User: The target is the NAD(P)H azoreductase of Amycolatopsis sp. CA-230715: MRPGAFAYNTIRLWGETIRRESVVRSPYGDARIAPMHEADIAAVAVTALLDDGHAGAKYVLTGPESLSQREQVEIIGKATGRTIRFEELTEEQAERDGVPTMPLDYLRSAVGAPAEILPTIAEVTGRPARTFAEWAEDHAGDFR

The starting nanobody, numbered sequentially: EVQLVESGGGLVQAGGSLRLSCVASGIDFGDGLLAWYRQPPGNERDWVATIIFEFTYYADSVKGRFTVSRDNAKNTLYLQMNSLEPEDTATYYCWDFDDNIWGQGTLVTVSS

Advisor: All structures and binding effects here are a prediction model's estimates, not measurements.

User: What do F97L and D99E together in CDR3 do to binding?

Advisor: Improvement, as predicted. F97 lies against the target's A45, Y59 and L61, while L97 keeps only Y59. D99 just grazes the target's K58, whereas the longer E99 forms a salt bridge with it. The binder's W95 also gains the target's Y59, and its N100 shifts a hydrogen bond from the target's G56 backbone to A57's. Neither swap can take sole credit, and both enter the working design.

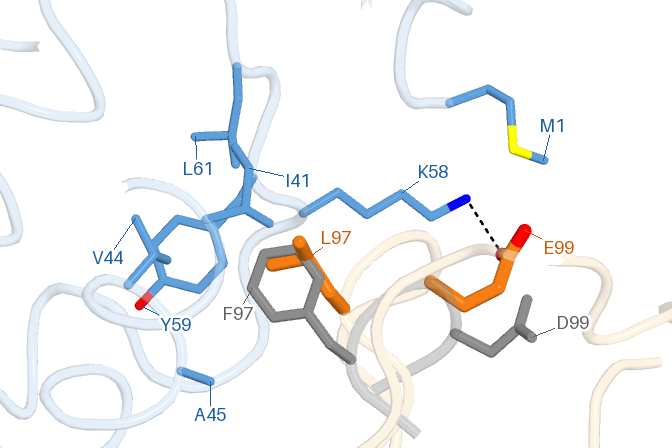
F97L and D99E near the target's K58, Y59 and L61, with old side chains gray, new ones orange and target residues blue. Here and below, any dashes link polar atoms that lie close in one sampled model; the description keeps to bonds found in a majority of the models.

User: How would L97T change engagement with the target?

Advisor: It weakens predicted engagement. L97 rests on the target's Y59, but with threonine no reliable binding arrangement emerges. A shorter, more polar side chain probably covers that ring poorly.

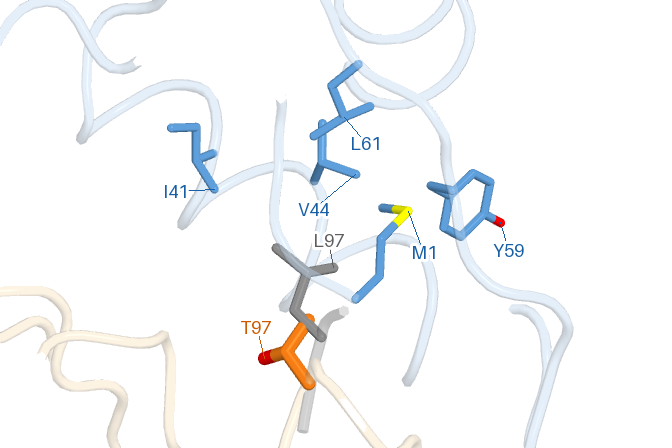
L97T near the target's Y59 and L61.

User: Does Y57I, in CDR2, outperform the working design?

Advisor: No, it is predicted to underperform. Y57 covers the target's A42, and the isoleucine variant cannot be placed with confidence. A flat ring may suit this helix surface better than a branched chain.

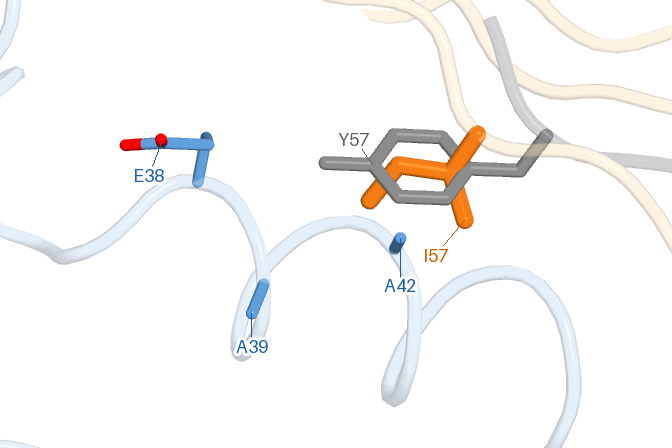
Y57I beside the target's E38, A39 and A42.

User: Could L97Y with E99N boost affinity?

Advisor: No, the pair likely reduces it. Y97 hydrogen-bonds to the target's Y59 backbone and touches L61, but neutral N99 loses the K58 salt bridge. The binder's F53, W95 and W102 also lose the target's R12, Y59 and L49, respectively. The losses apparently outweigh the gains, though the swaps' effects cannot be separated.

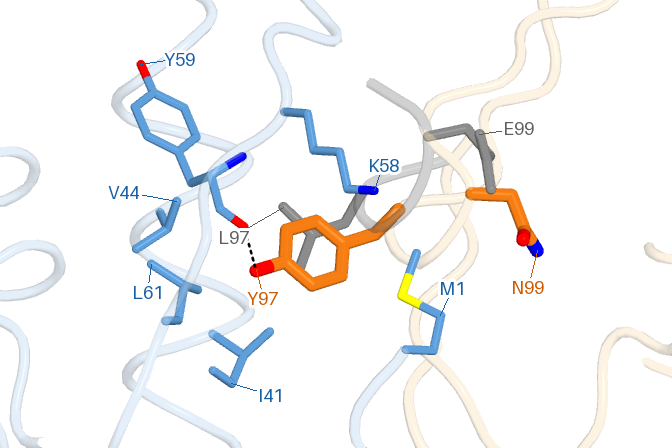
L97Y and E99N near the target's K58, Y59 and L61.

User: What happens to binding if D31V goes into CDR1?

Advisor: Predicted binding stays about the same, so D31 remains. Valine gives up the salt bridge to the target's R12, suggesting that this charge pair is dispensable. Elsewhere, the binder's Y37 gains the target's L50, while F53 loses R12 and W102 loses L49.

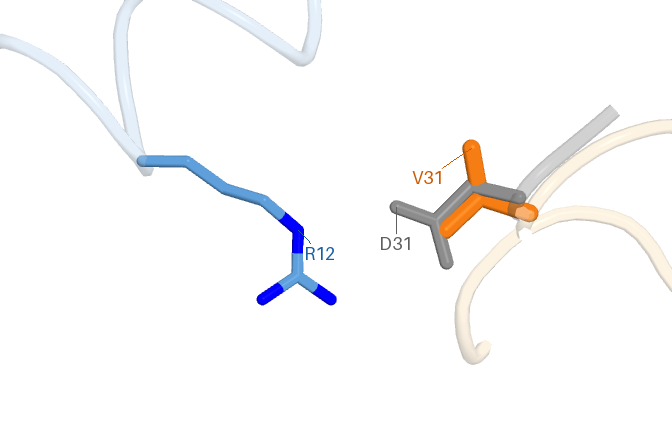
D31V beside the target's R12.

User: Should G30D, also in CDR1, go into affinity maturation?

Advisor: It is optional, as modelled binding seems unaffected. Neither glycine nor aspartate holds a steady contact with the target, so the added charge has no lasting partner there. The working design keeps G30.

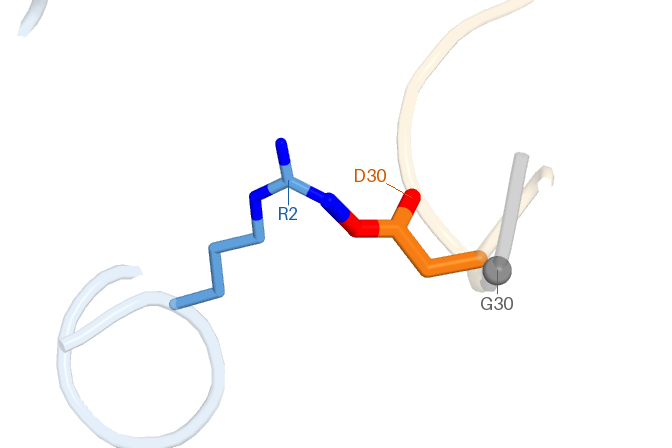
G30D with the target's R2.

User: Briefly, what is the binding consequence of F55W in CDR2?

Advisor: A large predicted decline. F55 sits against the target's Y8, E38 and H139, and tryptophan leaves the model without a convincing complex. Its double ring may be too bulky for that space.

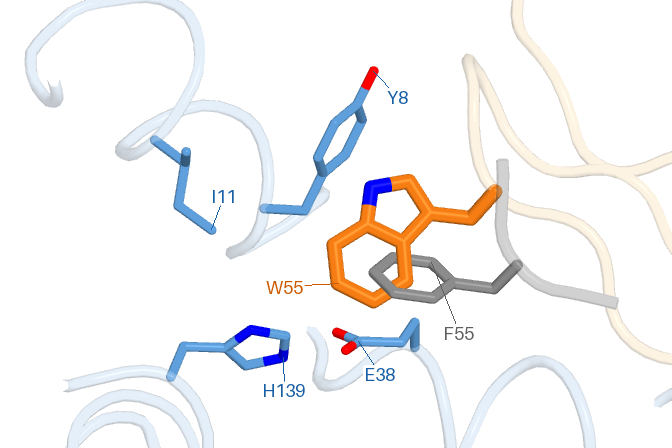
F55W among the target's Y8, E38 and H139.

User: How would E99D affect engagement?

Advisor: It weakens computed engagement. E99 pairs with the target's K58, while the aspartate variant has no dependable placement. The charge is unchanged, so glutamate's extra carbon probably supplies useful reach, consistent with the first round.

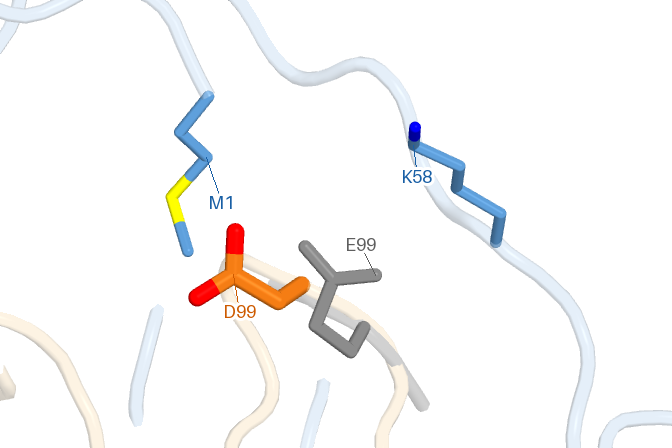
E99D near the target's M1 and K58.

User: Is it fair to say that I52T, in CDR2, beats the working design?

Advisor: No, it falls far short in the predictions. I52 nestles against the target's F6, E38 and I41, and with threonine the binding geometry becomes uncertain. A smaller side chain bearing a hydroxyl probably suits this largely hydrophobic patch poorly.

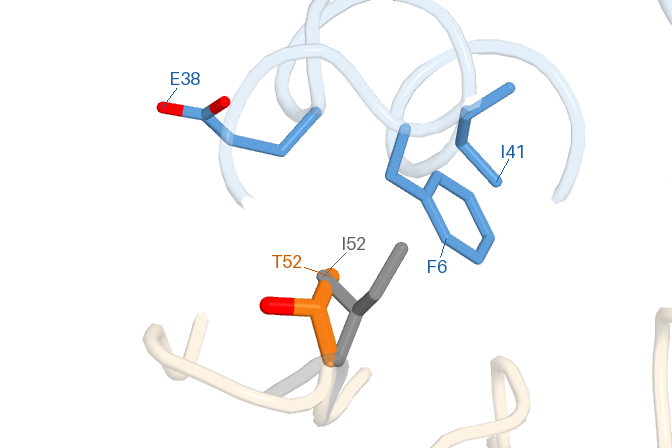
I52T overlaid on the earlier design's pose, with the target's F6, E38 and I41.

User: Could L33F in CDR1 strengthen binding?

Advisor: No, it likely weakens it. L33 fits against the target's helix at I41 and A45, whereas phenylalanine yields no trustworthy fit. Both are hydrophobic, so the ring's size or shape is the likely problem.

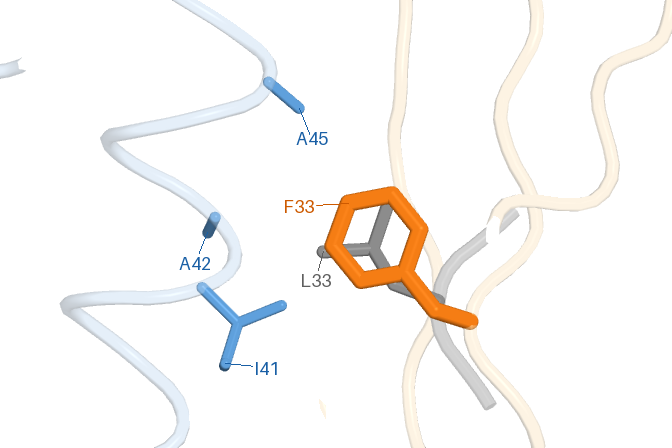
L33F facing the target's I41, A42 and A45.

User: Suppose G32N goes in next door. What happens to binding?

Advisor: It is expected to decrease, and the model cannot settle on a complex. G32 has no steady target contact, so contacts do not explain this. Glycine may permit a loop shape that asparagine disturbs.

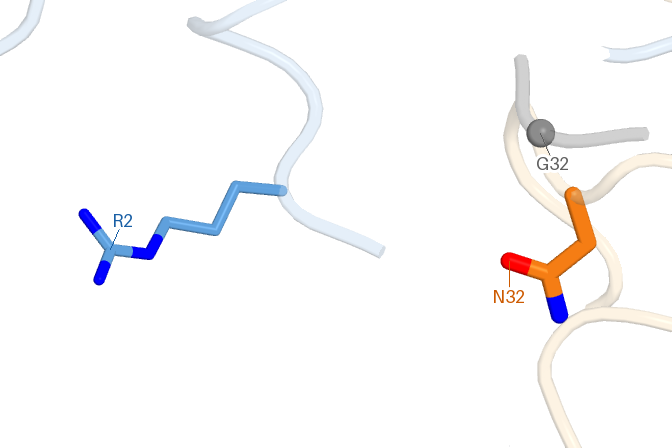
G32N with the target's R2.

User: Does D31F belong in affinity maturation?

Advisor: It is optional, with predicted binding about level, and D31 stays. Phenylalanine lies against the target's R12 in place of the salt bridge. With valine also tolerated, this position seems permissive.

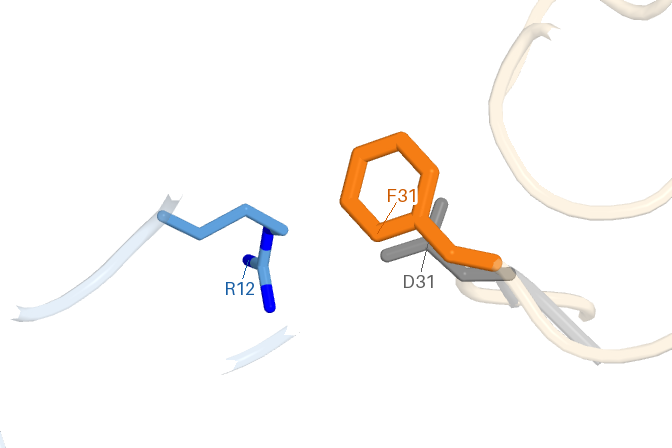
D31F beside the target's R12.

User: What is the verdict on F55S?

Advisor: Improvement, by prediction. Serine gives up the ring's contacts with the target's Y8 and H139, but keeps E38 and hydrogen-bonds to it. The binder's L33, F53 and Y57 gain contacts with the target's A42, E38 and A39, respectively. Meanwhile, its Y37 and E54 lose hydrogen bonds to the target's A45 backbone and Y8, and its T50 leaves A42. Considering tryptophan's result, a small polar group seems to suit the acidic E38 better than bulk does. F55S joins the working design.

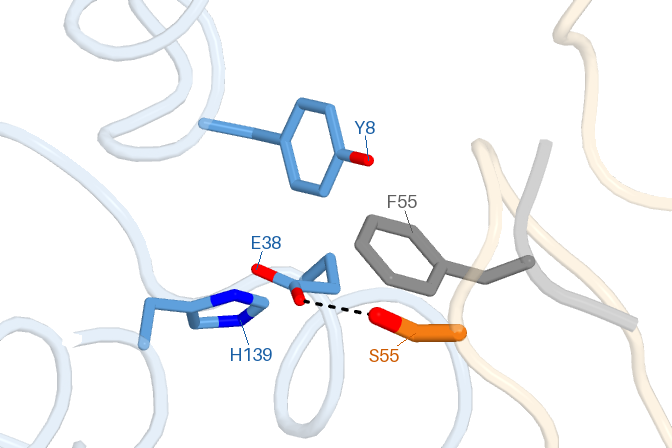
F55S among the target's Y8, E38 and H139.

User: How would F53V, also in CDR2, change engagement?

Advisor: It greatly weakens predicted engagement. F53 spans the target's F6, Y8 and E38, and no credible arrangement is found with valine. It is probably too short to replace a ring lying against two aromatic residues.

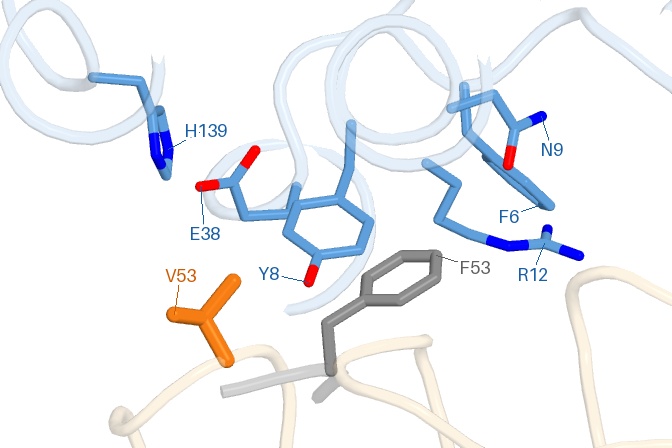
F53V near the target's F6, Y8 and E38.

User: Does F53M with L97A outperform the working design?

Advisor: No, it is computed to do far worse, with no reliable placement. The swaps remove the ring against the target's F6, Y8 and E38 and trim L97, which now touches the target's M1. Either could be responsible, since both positions have suffered from other swaps.

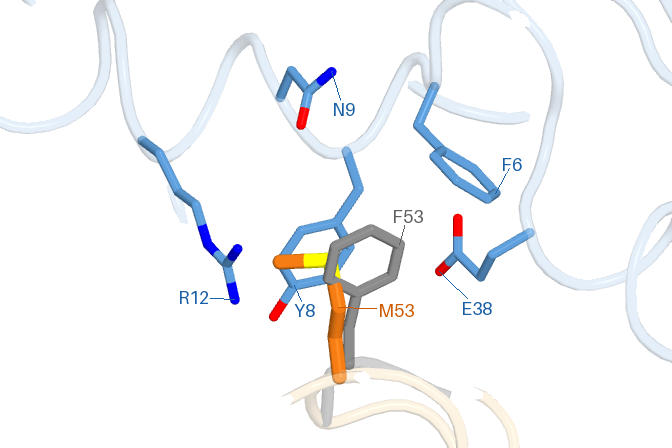
F53M overlaid on the earlier design's pose, near the target's F6, Y8 and E38.

User: Could L33F boost affinity with S55 in place?

Advisor: No, it likely reduces it sharply. L33 now touches the target's A42 as well as I41 and A45, and phenylalanine again leaves the complex uncertain. The snugger fit may leave even less room for a ring.

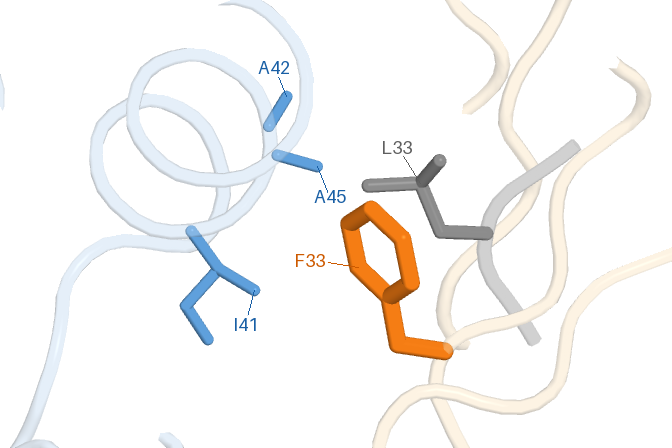
L33F against the target's I41, A42 and A45.

User: What happens to binding with L34N in CDR1?

Advisor: Predicted binding increases greatly, and the swap is kept. Neither leucine nor asparagine steadily touches the target, so contacts offer no explanation. This position usually faces into the nanobody, so it might alter how L33 and its loop are presented.

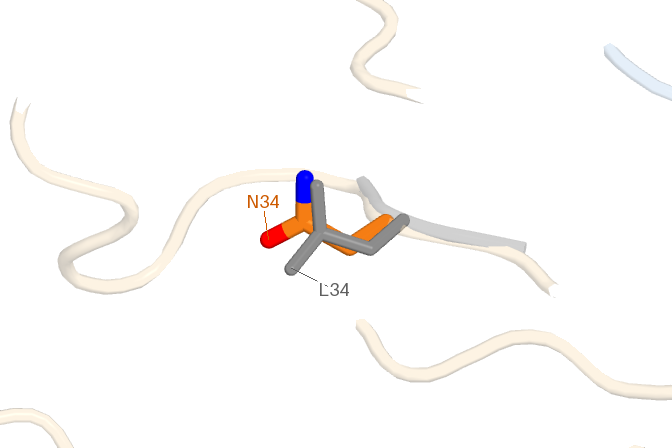
L34N, with no target residue close enough to be drawn.

User: Which design comes out best, and what does this target want?

Advisor: The best carries L34N, F55S, F97L and D99E, and is predicted to bind far better than the start, with a confidently modelled interface.

Its sequence: EVQLVESGGGLVQAGGSLRLSCVASGIDFGDGLNAWYRQPPGNERDWVATIIFESTYYADSVKGRFTVSRDNAKNTLYLQMNSLEPEDTATYYCWDLDENIWGQGTLVTVSS

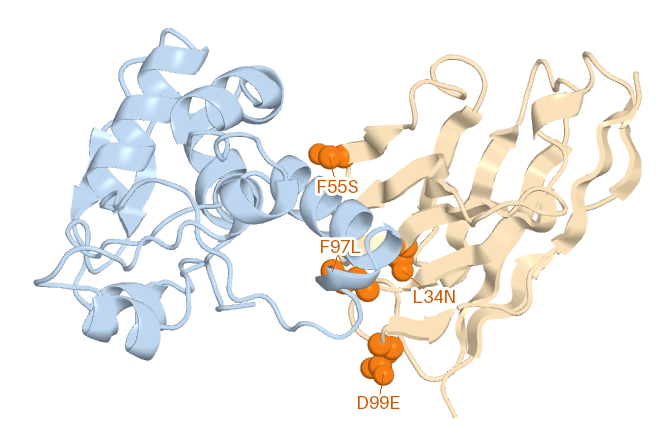
The whole final complex, with the target pale blue, the binder pale orange and side chains differing from the start as orange spheres.

The predictions favor closely fitted, mostly hydrophobic coverage of the target's E38 to L49 helix and the neighboring F6 and Y8. On the binder, that means leucine at 33 against I41, A42 and A45, isoleucine at 52 against F6, E38 and I41, and phenylalanine at 53 against F6, Y8 and E38. Position 55 favors a small hydrogen-bonding serine for E38, and 57 a tyrosine that covers A42 and bonds to A39's backbone. The binder's W47 covers the target's V46, and its Y37, W95 and W102 meet L49, though no round varies these.

The predictions also favor the binder's G32 and N34, presumably indirectly, and L97 and E99, although neither has a steady contact in the final model. Positions 30 and 31 tolerate the swaps tried. They disfavor added bulk at 33 or 55, smaller side chains at 52, 53, 57 or 97, and a shorter acid at 99.